The starting design was an antibody Fv modelled against a largely helical surface of a PIN domain-containing protein from Cyanophyceae. Every structure and binding outcome described here is a computational prediction, and none comes from an experiment.

Target sequence: MNSQLFIDTWGWLTLYDRRETSHQEAVDCYQNIISKQGFIYTTDYVLNETFTLLFKRLNVYQAKKAMELLLKSFENEHFKLIWMTPERFTATQNLRLKYLDKPLISFTDLSSMAVMKELKISLILTGDDHFNQVGMGFIKVP

Starting design: VH: QITLKESGPTLVKPTQTLTLTCTFSGFDSNDFDVGLSWIRQPPGKALEWLASIFFLFFKSYNPSLKSRLTVTKDTSKNQVVLTMTNMDPVDTATYYCARSTDDYFDYWGQGTLVTVSS VL: DIQMTQSPSSLSTSVGDRVTITCRASQDYIKNVAWYQQKPGKAPKLLIYDVSNLGSGVASRFSGSGSGTDFTFTISSLQPEDVATYFCQQSDYFQWTFGQGTKLEIK

Here is the predicted structure of the unmutated complex.
């Protein structure tokens, strides 16, 4: 297993919700990386979606707690919050234009692909098959 | 019934690393609002919070001791492990494992006395 | 880095008396305050959480109140089994600090 894991919106929500079908598989993937002292990556765009959905799906006190736990975790050197810069935004626009034949890939997913390419991250905790389909060397887990 | 029990060495020498294990039951530590914490108490003195682990990925450490502490959780074994490096006689204390819910400690283990002496 | 200053450090009073213990926080932004009872040789027991809520199975003679920096724990009518040391505790964004304790004895 690589020592790097990108976690998208689906990944975070699946880790939070024990009732998700893929919950245990997601936990196992995450723990394998952590047990090897690996690094967890995500972006501010992913957190935007994640926090929006947490507050839609959970009561307000649970959503607040879940958000606080995740934000606090980025004080750990093994958790990397990657901020979208103008350069990363431009790379994402270029990917959008490259994949006009795949209009259902969200702009957030394209931004994650741009960041993963920049940082040479191959593993992603996601439910989205698009990461395998774009031919950029990404490996979807579980 | 919620239970927590501390285990590990009762005597360590100065400079050695202490490893304590908390074995718990009766609740699911993978709920995002549930934490496991380590708190110590030197004989006759106040309680001192050491470390907490919440959920899968959040850890918090007492800032004055952070460089010496590591907390990990193994949910398959219902265990939380504390490691504390470079032990000194002033670290002699009873070490407690506790469940953390909503920013307080609602269930405690019985504690284990750890003596640090040459 | 919030400190909790607890007073008095010890207290000796009679069965049936009202007991009051206070904690003062060093800062105004206390998220939550709890109170614990610890009998000799035993682990602490949660009595009061979130300033004023009784813990599970805790007798109604125990209560808490306060706001800002000043928090109070009260035993309305002291019973012999209440001989213990009492601790306040604050939490602030996943860090916890305890007061130094109040040793309660019966005359």
């Amino acid at each position: 297993m690589n020592s790097q894991l990108f976690i998208d919106t689906w990944g975070w929500l699946t880790l939070y919700d024990r009732r998700e079908t893929s919950h245990q598989e997601a936990v196992d993937c995450y723990q394998n990386i952590i047990s090897k002292q690996g690094f967890i990556y995500t972006t501010d765009y992913v957190l935007n979606e994640t926090f929006t959905l947490l507050f839609k799906r959970l009561n307000v006190y649970q959503a607040k707690k879940a958000m606080e736990l995740l934000l606090k975790s980025f004080e750990n050197e093994h958790f990397k919050l990657i901020w979208m810069t103008p350069e990363r935004f431009t790379a994402t626009q270029n990917l959008r234009l490259k994949y006009l034949d795949k209009p259902l890939i969200s702009f957030t997913d394209l931004s994650s692909m741009a960041v993963m390419k920049e940082l040479k991250i191959s593993l992603i905790l996601t439910g989205d098959d698009h990461f395998n389909q774009v031919g950029m060397g990404f490996i979807k887990v579980p | 019934q919620i239970t927590l029990k501390e285990s590990g060495p009762t005597l360590v020498k100065p400079t050695q690393t202490l490893t304590l294990t908390c074995t718990f039951s009766g609740f699911d530590s993978n709920d995002f609002d549930v934490g496991l914490s380590w708190i110590r108490q030197p004989p006759g003195k106040a309680l001192e919070w050491l470390a907490s682990i919440f959920f899968l990925f959040f850890k918090s450490y007492n800032p004055s001791l952070k460089s010496r502490l590591t907390v990990t959780k193994d949910t398959s074994k219902n265990q939380v492990v504390l490691t504390m490096t470079n032990m000194d006689p002033v670290d002699t204390a009873t070490y407690y494992c506790a469940r953390s819910t909503d920013d307080y400690f609602d269930y405690w283990g019985q504690g284990t006395l750890v003596t640090v002496s040459s | 880095d919030i400190q909790m200053t607890q007073s008095p450090s010890s207290l000796s009073t009679s069965v049936g008396d009202r007991v009051t213990i206070t904690c003062r926080a060093s800062q105004d932004y206390i998220k939550n305050v709890a109170w614990y009872q610890q009998k000799p040789g035993k682990a602490p027991k949660l009595l009061i959480y979130d300033v004023s809520n009784l813990g599970s199975g805790v007798a109604s003679r125990f209560s808490g109140s306060g706001s800002g920096t000043d928090f109070t724990f009260t035993i309305s009518s002291l019973q012999p089994e209440d001989v213990a040391t009492y601790f306040c505790q604050q939490s602030d964004y996943f860090q916890w600090t305890f007061g130094q304790g109040t040793k309660l004895e019966i005359k």

Numbering runs sequentially along each chain rather than following an antibody scheme. Binder residues are labelled heavy or light, and all others belong to the target.

CDR-H2 laid a run of hydrophobic side chains across the helices. Heavy F54 met target L69, heavy F55 met L15 and Y16, and heavy L56 met L15, V27 and Y30. Heavy F57 sat among Y16, Y30, L70, S73 and F79, while heavy F58 lay against L69 and K72. From CDR-H1, heavy F32 reached Y16, L58, Q62, K65 and A66. In CDR-L3, light Y93 rested on E68 and K72, and light F94 on K65, E68 and L69. Salt bridges joined heavy D28 and heavy D31 to target R18, and heavy D103 to K65.

## Step 1: heavy 55

The substitution of F to V at heavy position 55 was predicted to diminish binding. The phenylalanine had covered target L15 and Y16, whereas the valine variant could not be placed reliably on the target. A short, branched side chain may be unable to replace the broad face of a ring here. The starting sequence remained the working design.

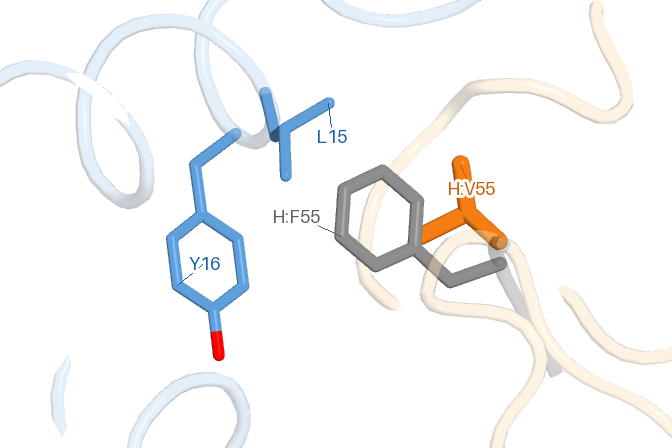
Heavy F to V at position 55, overlaid on the earlier pose near target L15 and Y16, with the old side chain gray, the new one orange and target residues blue. In every panel, a dashed line is a polar contact in that particular model; the description keeps to bonds found in a majority of the models.

## Step 2: heavy 56 and 57

With L to V at heavy position 56 and F to Y at heavy position 57, the design was less likely to bind, by the model. The original pair had spanned a mostly nonpolar patch including target L15, V27, Y30, L70 and F79. No dependable pose emerged for the variant, and the effect of shortening one side chain could not be separated from that of adding a hydroxyl to the other. Neither substitution was kept.

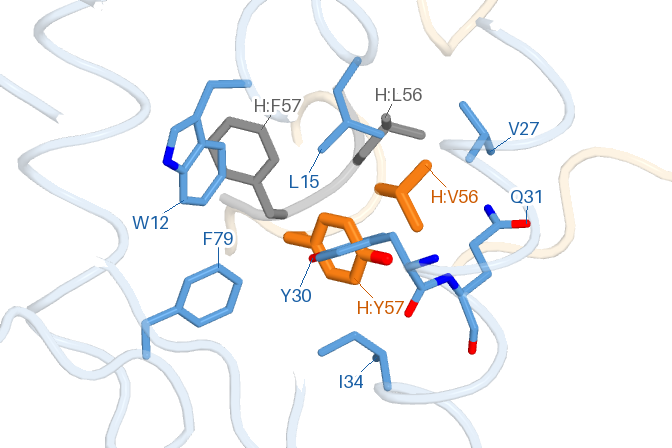
Heavy L to V at position 56 and F to Y at position 57, overlaid on the earlier pose near target L15, V27, Y30 and F79.

## Step 3: heavy 33

Changing D to L at heavy position 33, in CDR-H1, was predicted to boost binding. The aspartate had only grazed target K65, but the leucine settled against both Q62 and K65. Glutamine and lysine carry methylene groups beneath their polar tips, and covering these probably offered more than a loosely placed negative charge. The leucine entered the working design.

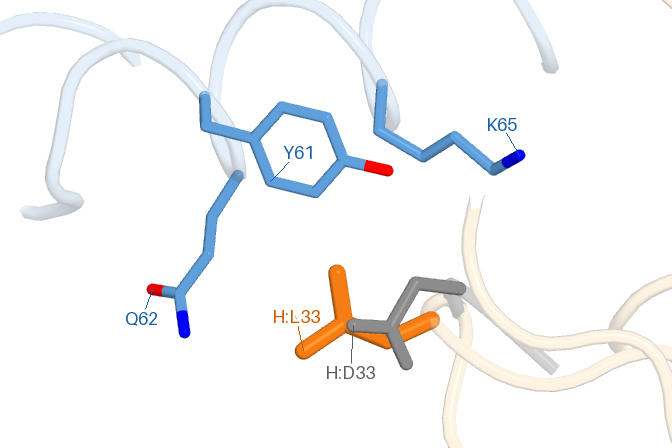
Heavy D to L at position 33, with target Y61, Q62 and K65.

## Step 4: heavy 54

F to W at heavy position 54 left predicted binding about the same. Either ring leaned on target L69, so the larger indole found no new partner. Nearby, heavy F57 exchanged Y30 for I34, and heavy L56 lost L15 and V27. The extra bulk appeared to shift the loop without net benefit, and the phenylalanine stayed.

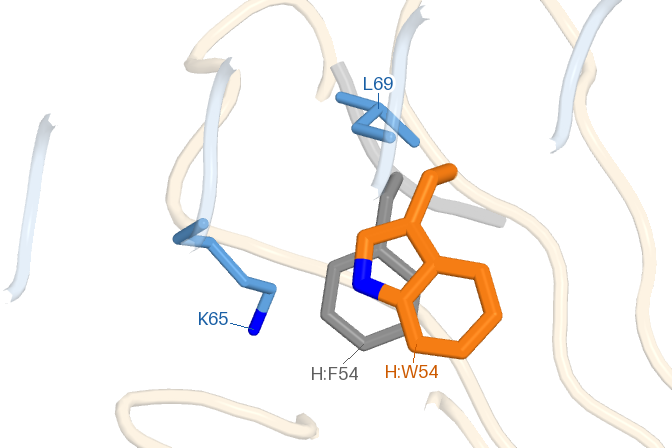
Heavy F to W at position 54, with target K65 and L69.

## Step 5: heavy 32 and 57

Pairing F to T at heavy position 32 with F to Y at heavy position 57 was predicted to diminish binding. In the working design, heavy F32 touched target Y16, Q62, A66 and L69, and heavy F57 lay in the patch around Y30, L70 and F79. The variant's placement was too uncertain to show new contacts. Threonine may have left the space around A66 underfilled, but the tyrosine was also present in step 2 and could have contributed. Both were discarded.

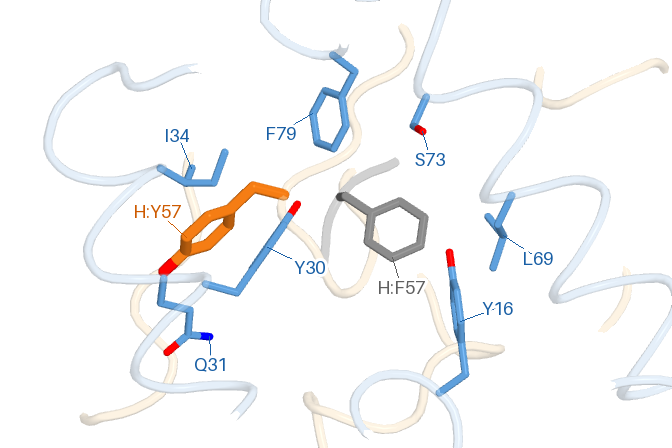
Heavy F to Y at position 57, with target residues including Y16, Y30, S73 and F79.

## Step 6: heavy 55

By the model, F to L at heavy position 55 made binding less likely. As with valine, a ring lying against target L15 and Y16 was removed and no trustworthy pose resulted. Because leucine is also strongly hydrophobic, the two results suggested that the size or flat shape of phenylalanine mattered. The working design was unchanged.

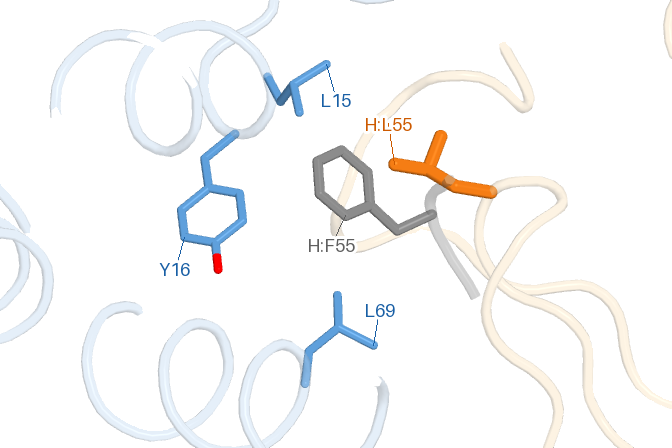
Heavy F to L at position 55, with target L15, Y16 and L69.

## Step 7: heavy 57

Predicted binding held roughly steady after F to N at heavy position 57. The ring's extensive contacts with target Y16, Y30, L69, L70, S73 and F79 gave way to glancing ones with Y30, I34 and N76. Heavy F32 also lost Q62, heavy F55 lost Y16 and heavy L56 lost L15.

In return, heavy N30 and heavy F55 reached V27, and heavy N30 formed a hydrogen bond to Q31. This rearrangement may explain why so well embedded a ring proved replaceable. The asparagine was not carried forward.

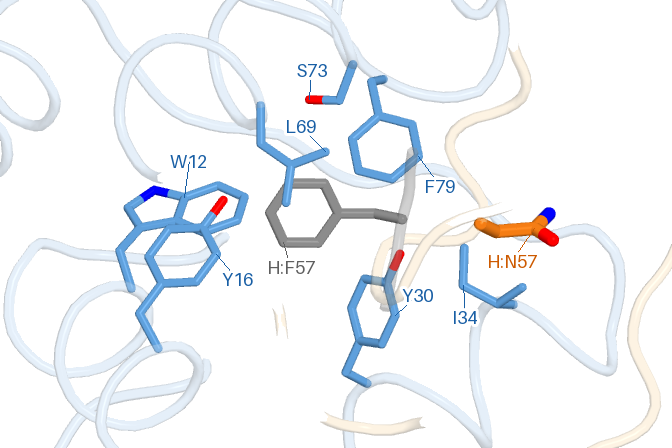
Heavy F to N at position 57, with target residues including Y16, Y30, I34 and F79.

## Step 8: heavy 58 and light 93

Together, F to V at heavy position 58 and Y to N at light position 93 made the design more likely to bind, by the model. The valine kept the ring's contacts with target L69 and K72 and added S73. Light N93 merely brushed K72, where the tyrosine had covered E68 and K72, but light F94 now extended to that lysine. Heavy D28 no longer lay snugly against R18.

Smaller side chains may have let the loops sit closer to this helix, although the step did not separate their contributions. Both joined the working design.

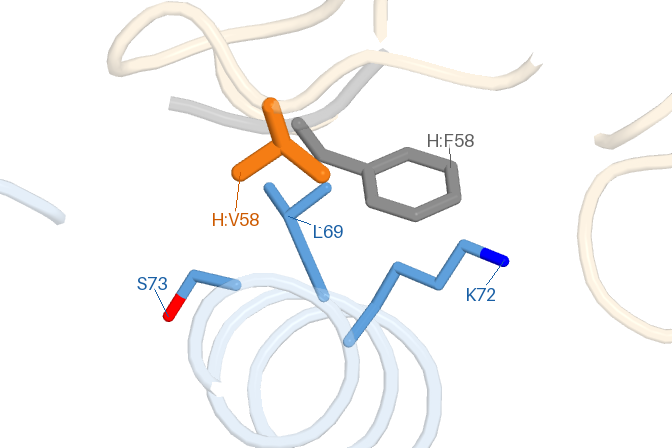
Heavy F to V at position 58, with target L69, K72 and S73.

## Step 9: heavy 57 and 100

The combination of F to D at heavy position 57 and S to A at heavy position 100 was predicted to boost binding. By this stage, heavy F57 was modelled against only target Y30 and I34, and the aspartate made just faint contact with Y30 and N76. Heavy L56 gave up a backbone hydrogen bond to Y30 and moved onto L70, S73 and F79, which heavy F57 had occupied at the start.

A polar residue at heavy position 57 may therefore have helped its neighbour fill that site. Heavy position 100, in CDR-H3, had no consistent target contact as either residue, though an indirect effect remained possible. Both substitutions were carried forward.

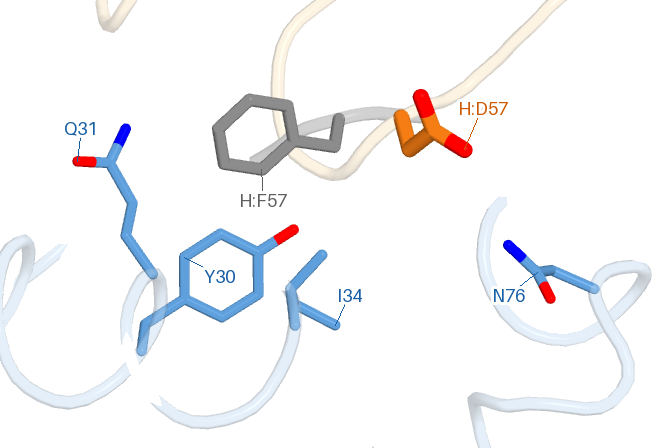
Heavy F to D at position 57, with target Y30, Q31, I34 and N76.

## Step 10: heavy 32 and 58

F to Y at heavy position 32, made alongside V to F at heavy position 58, was predicted to diminish binding sharply. The tyrosine held on to target Y16 and A66 but lost L58, Q62 and K65, and heavy F58 lacked the valine's contact with S73. New contacts from heavy F55 to V27 and from the heavy L56 backbone to Y30 did not compensate. A poorly accommodated hydroxyl, excess bulk beside the helix, or both could have been responsible. The pair was dropped.

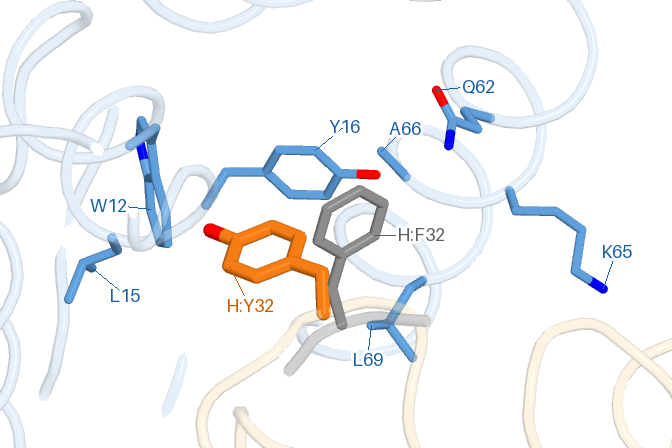
Heavy F to Y at position 32, with target residues including Y16, Q62, K65 and A66.

## Step 11: heavy 31 and 58

A variant carrying D to T at heavy position 31 and V to F at heavy position 58 was far less likely to bind, by the model. Threonine still touched target R18 but, being uncharged, lost the salt bridge. Heavy F58 retained only K72. Heavy F32 shifted from Q62 and K65 toward L15 and L69, and heavy F55 gained Y30.

The phenylalanine was common to this large decline and the previous one, which made it a suspect, but the missing salt bridge could also have mattered. Neither substitution was adopted.

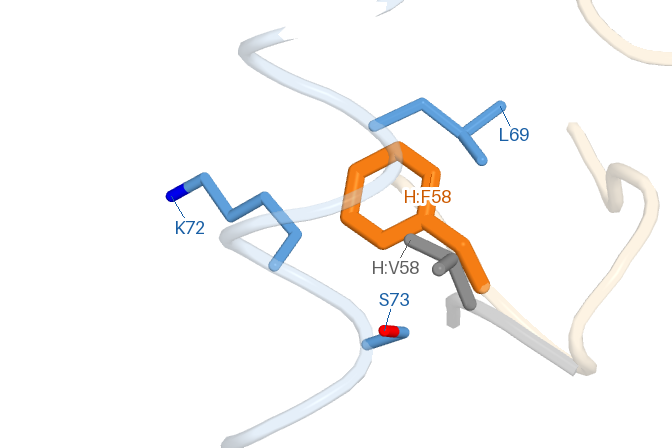
Heavy V to F at position 58, with target L69, K72 and S73.

## Step 12: light 92

Substituting D to Y at light position 92 made no appreciable difference to predicted binding. Neither side chain engaged the target consistently from this CDR-L3 position, which probably explained why so large a chemical change was tolerated. Heavy L33 lost its contact with K65 at no evident cost. The working design kept the aspartate.

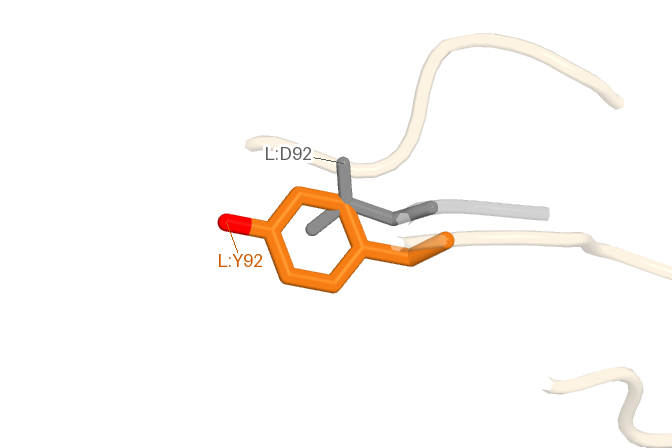
Light D to Y at position 92, with no target residue near enough to be drawn.

## Step 13: heavy 54

With F to Y at heavy position 54, the design was about as likely to bind as before, by the model. The tyrosine stayed on target L69 and also lay against K65, forming a hydrogen bond to it. Heavy F55 gained Y30, but heavy F32 and heavy L33 both lost K65. The lysine seemed simply to have traded partners, and the substitution was not retained.

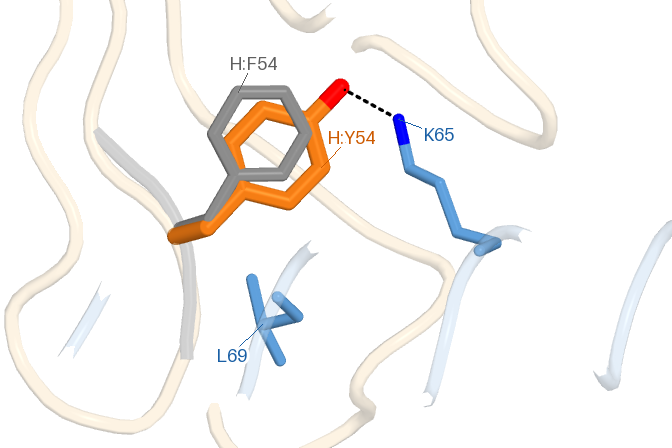
Heavy F to Y at position 54, with target K65 and L69.

## Step 14: heavy 58

V to D at heavy position 58 was predicted to diminish binding greatly. The aspartate remained against target L69 and S73 and hydrogen bonded to the S73 backbone, but it lost K72 rather than forming a salt bridge. The backbone of heavy K59 gained a hydrogen bond to that lysine, while heavy L56 left L70, S73 and F79 for Y16. The new polar contacts apparently could not repay the cost of placing a charge beside L69 and dislodging heavy L56. The valine stayed.

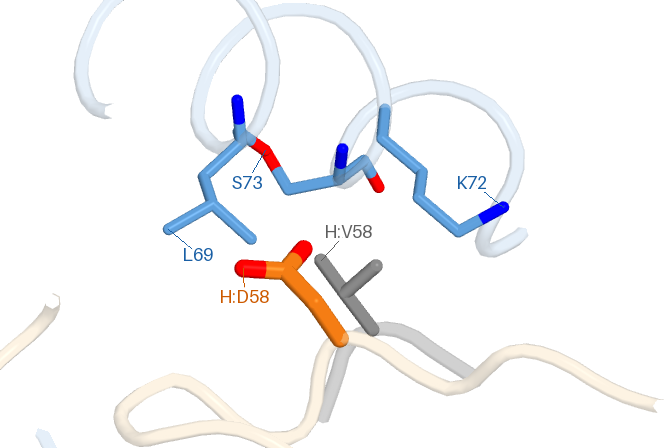
Heavy V to D at position 58, with target L69, K72 and S73.

## The resulting design

The best design was the one reached in step 9, which was far more likely to bind than the start, by the model, and had a confidently predicted interface. Its heavy chain carried D to L at position 33, F to D at 57, F to V at 58 and S to A at 100, and its light chain carried Y to N at position 93.

Final design: VH: QITLKESGPTLVKPTQTLTLTCTFSGFDSNDFLVGLSWIRQPPGKALEWLASIFFLDVKSYNPSLKSRLTVTKDTSKNQVVLTMTNMDPVDTATYYCARATDDYFDYWGQGTLVTVSS VL: DIQMTQSPSSLSTSVGDRVTITCRASQDYIKNVAWYQQKPGKAPKLLIYDVSNLGSGVASRFSGSGSGTDFTFTISSLQPEDVATYFCQQSDNFQWTFGQGTKLEIK

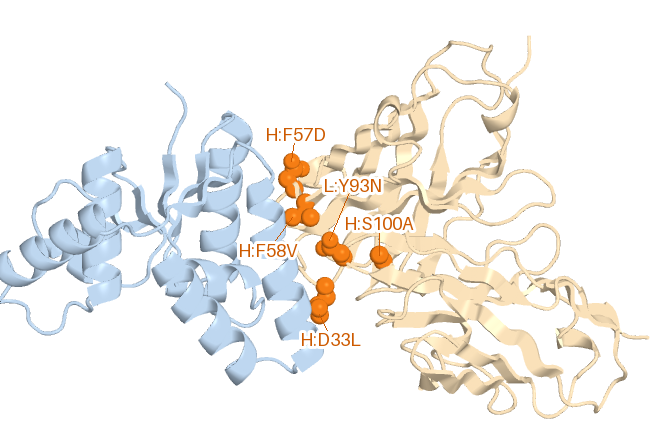
The whole final complex, with the target pale blue, the binder pale orange and side chains that differ from the start as orange spheres.

## What the predictions favored

The predictions favored a hydrophobic centre with side chains sized to their sites. It comprised phenylalanine at heavy 32 against target Y16 and A66, phenylalanine at heavy 55 beside L15, leucine at heavy 56 among W12, Y30, L70 and F79, and a compact valine at heavy 58 against L69, K72 and S73. Leucine was preferred to aspartate at heavy 33, along Q62 and K65, and light F94 covered the helix from K65 to K72.

Around this centre, heavy D31 and heavy D103 formed salt bridges with R18 and K65, respectively, and heavy N30 hydrogen bonded to Q31. Light K31 sat near the like-charged target K64, a possible liability that went untested. Heavy 57 accepted a small polar residue, heavy 54 tolerated each aromatic tried, and tyrosine at light 92 changed little.

The predictions argued against valine or leucine at heavy 55 and strongly against aspartate at heavy 58. With less certainty, because these substitutions came in pairs, they also disfavored replacing heavy F32 or heavy D31, shortening heavy L56, placing tyrosine at heavy 57 and restoring the ring at heavy 58.